# Side-chain changes in a minibinder designed against YbgC

The target is the acyl-CoA thioester hydrolase YbgC.

Target sequence: MLFRWPVRVYYEDTDAGGVVYHARYLAFFERARTEMLRNKGINQQSLLAENLGFVVKNMTIDFIKGARLDDLLEVETEIVEIKRASLKFQQRLVDSQGNLLCGATALIACVDISKMKPKALPESIVAEFKQ

Starting binder sequence: GDDDAAAADFGADAPILAFDALYLRQFFDLLERDPDFRRFFTAFYEREMKRTGNEHRVTITAKDMLEVLMDFLKLKAQ

Predicted complex (target, then binder):
């Protein structure tokens, strides 16, 4: 299932030349993953109440073309692998013309924050994304 | 039980990954809110591209994120 989330590039995202900082793309992708989960009723506050955390184990990021101040972009997000305690995301940042600007693969681990151990994904989360 | 099976997904890294979770959360909080941290991490990122010779792709692990975070916090404490 492909999830889409809009992003506008603001001054804070850019260097003096109006080009988006590479580090900012990580934040665009993280925000989109958060919104994808929220769209399925999985919000950060409820996860924290259950001592659940999602953490990035690793990311591979491909920088194709720089985004610029005032661009209206879209993050496309898809879960491509579900394991007992992890999700693998594939994400693409595209411009209004459909050009790919940045791609990423993110391996996200589910952890119990209070016990400081990996934790199995709740069955409700697994069921929601395996359809 | 289920937690034992969850730990198997990560093998020997499982205990370290869970401990690192609090710091990795701080990493993304700073990335979102702190322009100085964003610039600091961008510099690390560009060095990694030069070091590996791959000007388009970077792989960043939890260990890399923790190291960058700790280096930034040390500089800020000075």
């Amino acid at each position: 299932m492909l999830f889409r989330w809009p992003v506008r590039v603001y001054y804070e995202d850019t260097d003096a030349g109006g080009v988006v900082y590479h580090a900012r793309y990580l934040a665009f992708f993280e925000r989109a993953r958060t919104e994808m989960l929220r769209n399925k009723g999985i919000n950060q506050q409820s996860l924290l109440a259950e001592n659940l955390g999602f953490v990035v184990k690793n990311m591979t990021i491909d920088f194709i073309k720089g985004a610029r101040l005032d661009d209206l972009l879209e993050v496309e997000t898809e879960i491509v692998e579900i394991k007992r305690a992890s999700l693998k995301f594939q994400q693409r940042l595209v411009d209004s013309q459909g050009n790919l600007l940045c791609g990423a693969t993110a391996l996200i681990a589910c952890v119990d924050i209070s016990k400081m151990k990996p934790k199995a994904l709740p069955e409700s989360i697994v069921a929601e994304f395996k359809q | 039980g289920d937690d034992d099976a969850a730990a198997a997904d990560f093998g020997a890294d499982a205990p370290i990954l869970a401990f690192d979770a609090l710091y990795l959360r701080q990493f993304f909080d700073l990335l979102e809110r702190d322009p100085d941290f964003r610039r600091f991490f961008t510099a690390f990122y560009e060095r990694e591209m030069k070091r590996t010779g791959n000007e388009h792709r970077v792989t960043i692990t939890a260990k890399d994120m923790l190291e960058v975070l700790m280096d930034f916090l040390k500089l800020k404490a000075q």

All structures and outcomes below are computational predictions, unconfirmed by experiment.

(1) Following T61M, the complex shows greatly impaired predicted binding, and the starting design remains the incumbent. Thr61, on the binder's strand, only grazes target Lys57 and Asn58. The methionine variant cannot be placed reliably on the target, so its contacts are unknown. The flanking binder residues, Ile60 and Ala62, both hydrogen-bond to the target backbone, and the change may disturb that pairing, but the threonine's own contacts do not explain so large a loss.

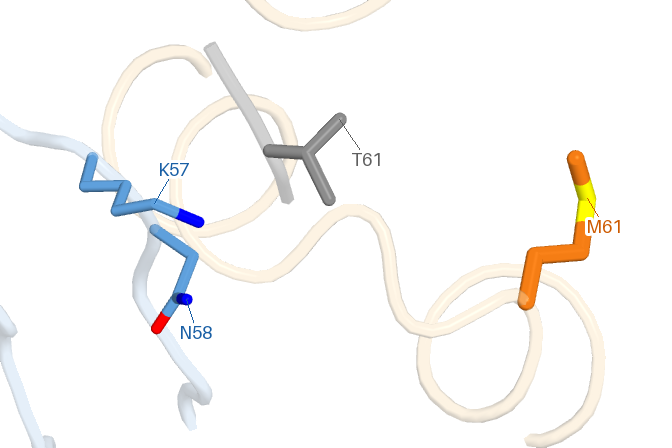
T61M laid onto the earlier pose, with the old side chain gray, the new one orange, and target Lys57 and Asn58 blue. Each close-up shows one of several predicted models, with close polar atoms joined by dashes; a bond that most other predictions lack is treated as absent in the text.

(2) Given R38K, the binder is expected to bind no differently, and the change is dropped. Arg38, in the binder's third helix, forms a salt bridge with target Glu12 while lying against the positively charged target Arg24. Lysine trades the bridge for a hydrogen bond to the Glu12 backbone and stays against Arg24, so both side chains leave two like charges close together.

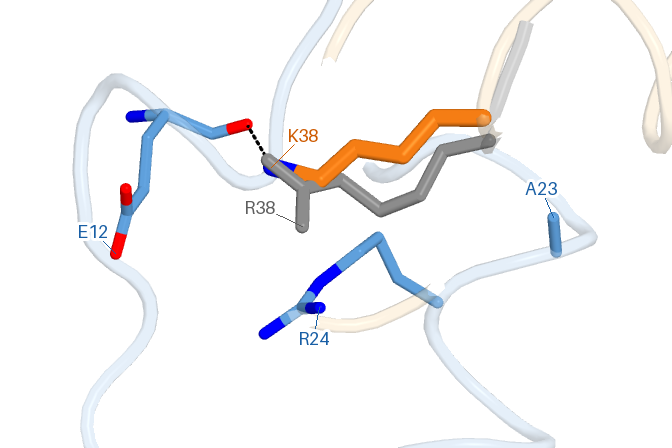
R38K with target Glu12, Ala23 and Arg24.

(3) The binder with F10W and L24F is predicted to match the incumbent, and neither change is kept. Phe10, in the first helix, sits among target Lys57, Ala85, Ser86, Ala109 and Pro118. Tryptophan keeps the last two contacts, reaches Cys110 and Val111, and makes backbone-mediated hydrogen bonds with Lys57 and Ala85. In the second helix, Phe24 rests on target Val55 as leucine does. Both sites appear to accept a larger side chain without rewarding it.

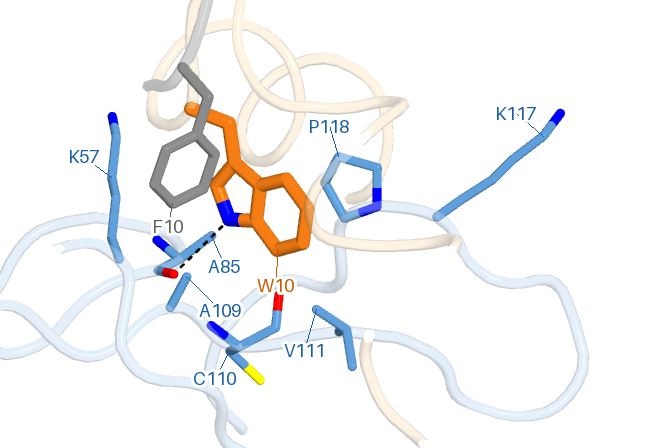
F10W with target Lys57, Ala85, Ala109, Cys110, Val111 and Pro118.

(4) After F28E, the binder is computed to bind as before, and the incumbent stands. Phe28, in the second helix, lies against target Glu30 and Val56. Glutamate gives up that packing and brings a negative charge near Glu30, while binder Arg25 gains contact with target Val55. That such an unfavorable pairing is tolerated suggests that position 28 contributes little.

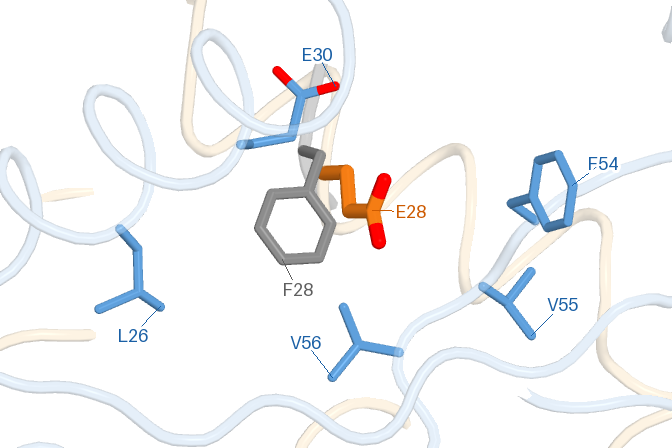
F28E with target Leu26, Glu30, Val55 and Val56.

(5) If I60T is made, the binder is expected to bind equally well, so isoleucine stays. On the binder's strand, Ile60 touches target Leu26 and shares a backbone hydrogen bond with target Met59. The smaller, polar threonine preserves the bond but loses Leu26, which binder Phe28 now contacts. Backbone pairing may matter more here than side-chain packing.

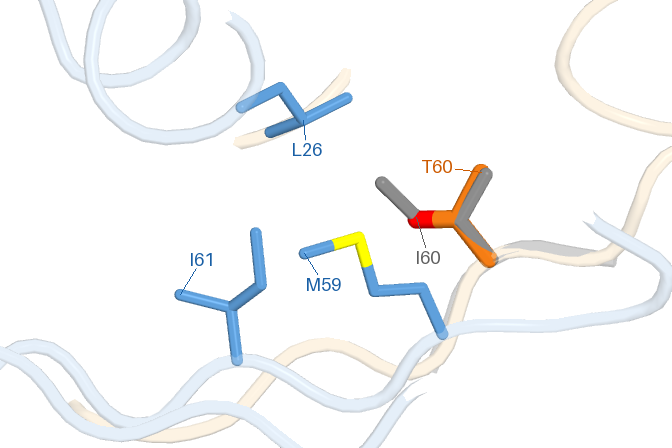
I60T with target Leu26, Met59 and Ile61.

(6) Following D3T, the modelled complex shows essentially unchanged binding, and the change is set aside. Asp3, early in the binder's first helix, only skims target Lys115, Pro118, Lys119 and Ala120, and threonine makes no lasting contact. Despite the nearby lysines, the aspartate has no salt bridge to lose, which probably makes its charge dispensable.

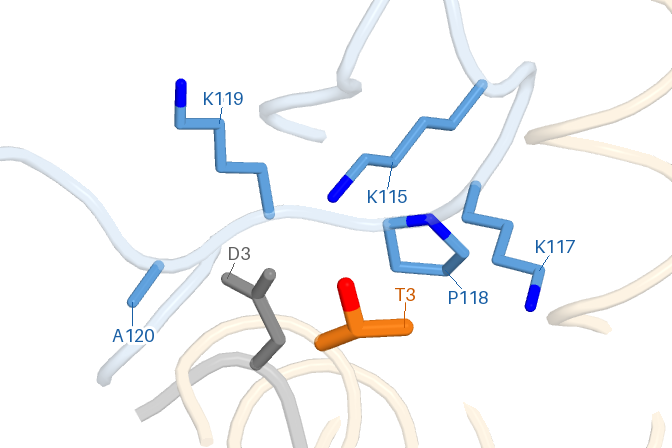
D3T with target Lys115, Pro118, Lys119 and Ala120.

(7) Given A18D and T61Y, the binder is predicted to bind much as the incumbent does, and neither is retained. Ala18, in the second helix, meets target Met116 and Lys117, contacts that aspartate loses. On the strand, Tyr61 settles against target Asn58, which threonine scarcely reaches. The effects may offset each other or both be small. Since tyrosine is accommodated, bulk alone is unlikely to explain the result with methionine in step 1.

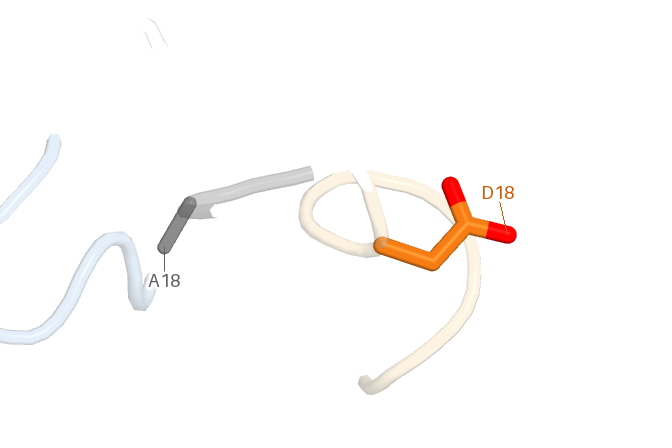
A18D, with the old binder laid onto the new pose and no target residue near enough to draw.

(8) The binder with A14L is computed to be on a par with the incumbent, which keeps its alanine. Ala14, in the second helix, rests on target Pro118. Leucine finds no stable partner, and binder Ala6 also loses Pro118, while binder Arg39 gains a hydrogen bond to target Tyr21. A larger hydrophobic side chain thus adds no packing here.

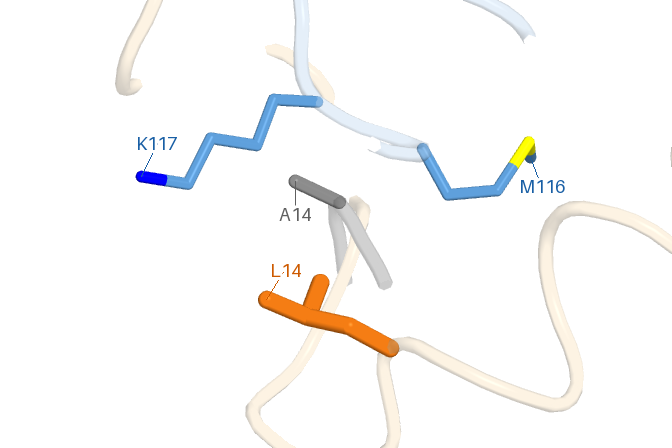
A14L with target Met116 and Lys117, the old binder laid onto the new pose.

(9) After Y45I, the binder is expected to bind far more tightly, and this variant becomes the incumbent. Tyr45, in the third helix, contacts target His22 and Phe63. Isoleucine keeps both and adds Ala23. Nearby, binder Thr42 gains a hydrogen bond to the Ala23 backbone and binder Glu46 gains one to His22, while binder Phe28 reaches target Leu26. A plausible inference is that removing the bulky ring lets the helix seat more closely, bringing neighboring side chains into play.

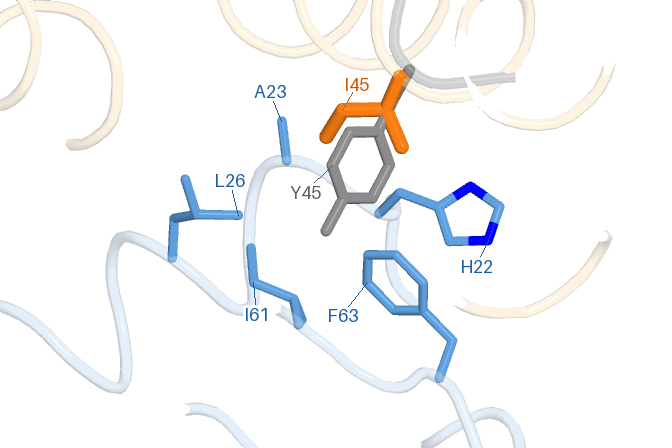
Y45I with target His22, Ala23, Leu26, Ile61 and Phe63.

(10) If L17Q is made, the binder is predicted to bind about equally well, and leucine is retained. Leu17, in the second helix, lies along target Lys57, whereas the polar glutamine only brushes target Met116. Binder Ala21 gains contact with Met116, and binder Ala6 and Ala18 lose target Ala120 and Lys117, respectively. This region seems able to redistribute its packing at little cost.

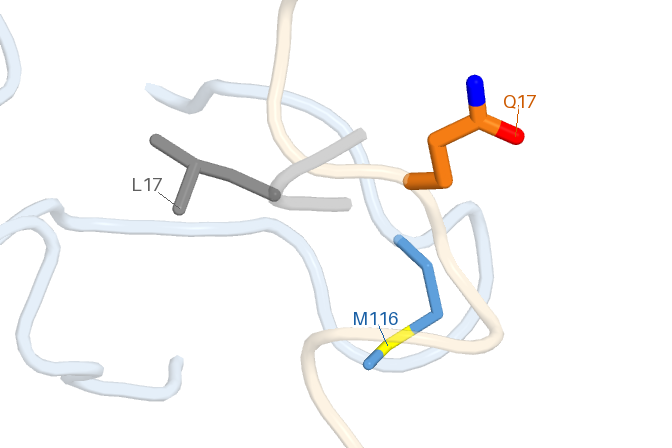
L17Q with target Met116, the old binder laid onto the new pose.

(11) Following L24Q, the complex shows improved predicted binding, and the change is carried forward. Leu24, in the second helix, contacts only target Val55. Glutamine preserves that contact, extends to Val56 and hydrogen-bonds to its backbone. Because phenylalanine brings no evident gain in step 3, the benefit probably comes from an amide able to satisfy a backbone group on the target strand. Among other shifts, binder Asp3 gains a hydrogen bond to the backbone of target Ala120, and binder Asp9 loses those to target Arg84 and Ala85.

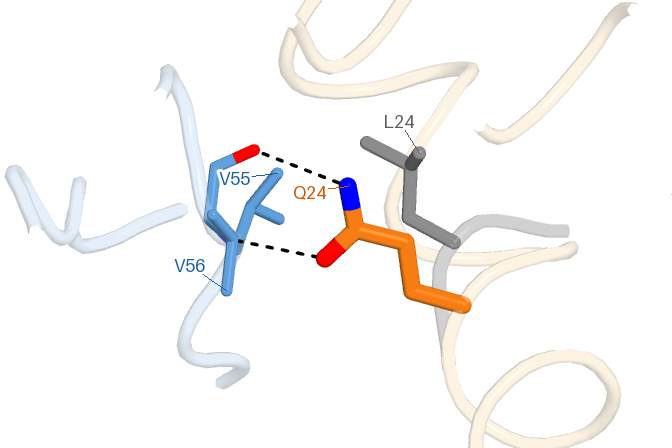
L24Q with target Val55 and Val56.

(12) Given D9E and R38T, the binder is predicted to bind better, and both enter the incumbent. In the first helix, Asp9 by now forms a salt bridge with target Arg84. The longer glutamate instead hydrogen-bonds to target Ser86 and the backbone of Arg84 and Ala85, and lies against Lys83 and Ala85. In the third helix, Thr38 gives up arginine's bonds to target Glu12 but fits against target Tyr21 and Arg24 without a like charge. Longer reach and relieved repulsion are both plausible causes, and this step cannot separate them.

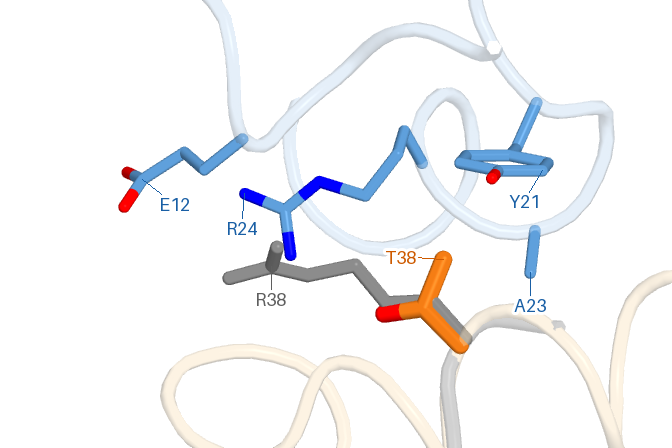
R38T with target Glu12, Tyr21, Ala23 and Arg24.

(13) The binder with F28D is expected to match the incumbent, and the change is not adopted. Like glutamate in step 4, aspartate forfeits the ring's contacts with target Glu30 and Val56 and sets a negative charge beside Glu30. Binder Glu32 also loses its salt bridge to target Arg24, and binder Ile60 loses target Leu26. The contacts do not explain why these losses cost so little.

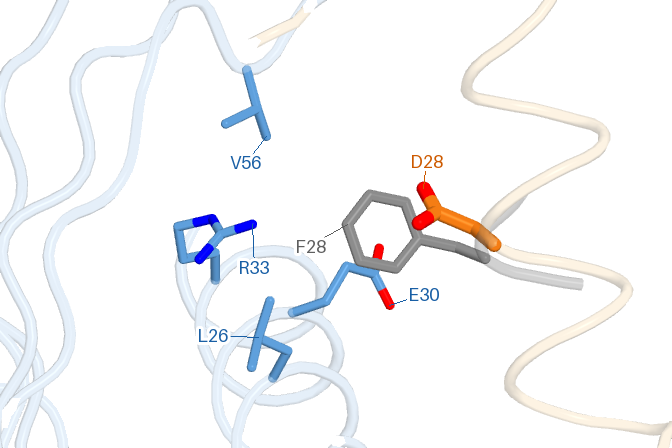
F28D with target Leu26, Glu30, Arg33 and Val56.

(14) After F28N and H56N, the binder is computed to bind as before, leaving the incumbent in place. Asn28 loses the ring's packing and hardly reaches target Glu30. In the loop preceding the binder's strand, Asn56 keeps the backbone-to-backbone hydrogen bond with target Phe63 but lacks histidine's additional bond to that residue. As at position 60, the main chain appears to supply the more important interaction.

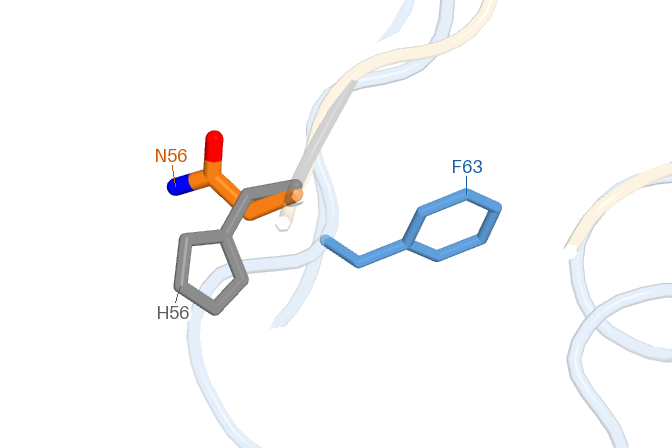
H56N with target Phe63.

(15) If E9L and I45Y are made, the binder is predicted to bind worse, and both are rejected. Leu9 cannot reproduce glutamate's hydrogen bonds to target Arg84, Ala85 and Ser86, and merely grazes the first two. Tyr45 contacts target His22, Ala23 and Phe63, as isoleucine does, and adds Ile61, yet binder Glu46 loses its hydrogen bond to His22. Step 9 suggests that the tyrosine contributes to the decline, although the share of each change is unknown.

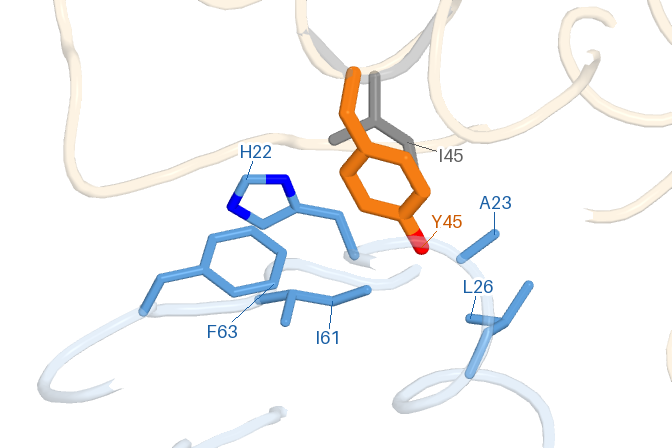
I45Y with target His22, Ala23, Leu26, Ile61 and Phe63.

(16) Following I45E and R57H, the modelled complex shows about the same binding, and neither change is kept. Glu45 loses isoleucine's contact with target Phe63 but stays against His22 and hydrogen-bonds to the Ala23 backbone. On the strand, His57 remains on target Thr60 and replaces arginine's salt bridge to Asp62 with a hydrogen bond. Unless the changes compensate for each other, position 45 seems to depend more on avoiding the ring than on being hydrophobic.

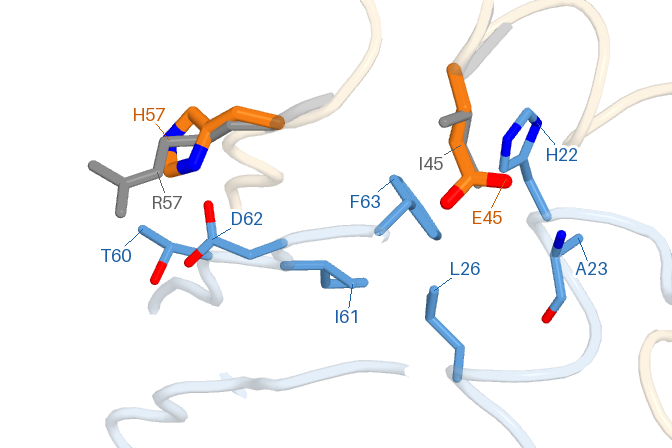
I45E and R57H with target His22, Ala23, Thr60, Asp62 and Phe63.

(17) The binder with D20F is predicted to outbind the incumbent and replaces it. Asp20, in the second helix, has only marginal contact with target Val55, whereas phenylalanine packs against it. Binder Ala21 also gains target Val111, and binder Gln24 adds a hydrogen bond to the backbone of target Phe54 while losing its packing on Val56. Binder Glu9 loses its bond to target Arg84. Covering a nonpolar valine with a ring in place of a carboxylate probably accounts for the gain.

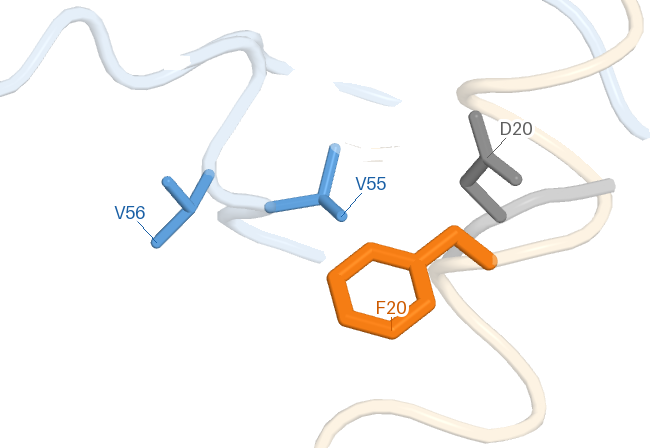
D20F with target Val55 and Val56.

(18) With R39L, the binder is expected to equal the incumbent, so arginine stays. Both side chains lean on target Tyr21 from the third helix, although binder Thr42 loses its own contact with that ring in the variant. Position 39 appears to act through its aliphatic portion, with little need for a charge.

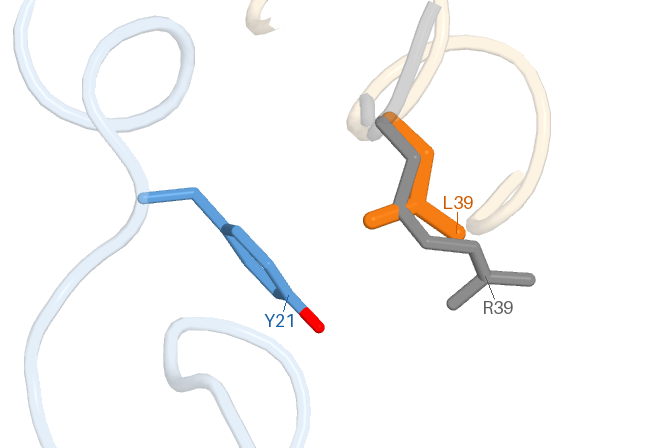
R39L with target Tyr21.

The best design overall is the incumbent from step 17. It carries D9E, D20F, L24Q, R38T and Y45I, has a confidently modelled interface, and is predicted to bind far better than the starting design.

Final binder sequence: GDDDAAAAEFGADAPILAFFALYQRQFFDLLERDPDFTRFFTAFIEREMKRTGNEHRVTITAKDMLEVLMDFLKLKAQ

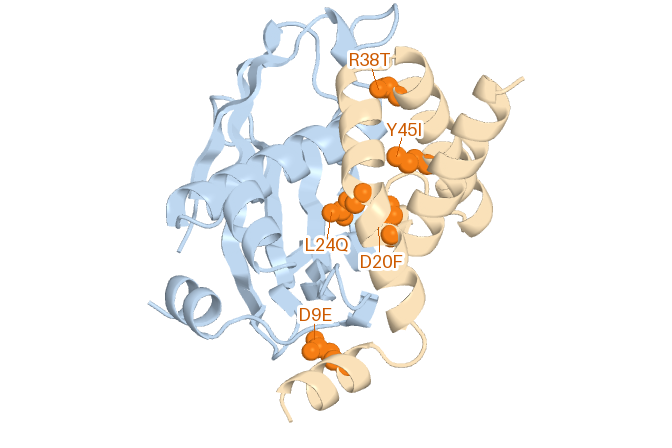
The final complex, with the target pale blue, the binder pale orange, and side chains that differ from the start as orange spheres.

Taken together, the predictions favor a binder whose residues 56 to 62 pair with the target backbone from Lys57 to Phe63, while its helices cover the adjoining surfaces. The clearest preference is at binder position 45, facing target His22, Ala23 and Phe63, where isoleucine is strongly favored over tyrosine and glutamate appears tolerable. Around target Val55, the predictions favor a hydrophobic ring at binder position 20 and a glutamine at 24 that can bond to the backbone. They also favor, as a pair, glutamate at binder position 9 to reach target Ala85 and Ser86, and a small, neutral threonine at 38 beside target Arg24. Binder position 10 packs broadly with either aromatic residue tried.

The choices to avoid are methionine at binder position 61, tyrosine at 45 and, less certainly, leucine at 9. The substitutions tried at binder positions 3, 14, 17, 28, 39 and 60 make little predicted difference, as do those at 18, 56 and 57, tested only in pairs. Added bulk alone is not rewarded, and the favored side chains are those whose size and polarity suit the patch of target they face.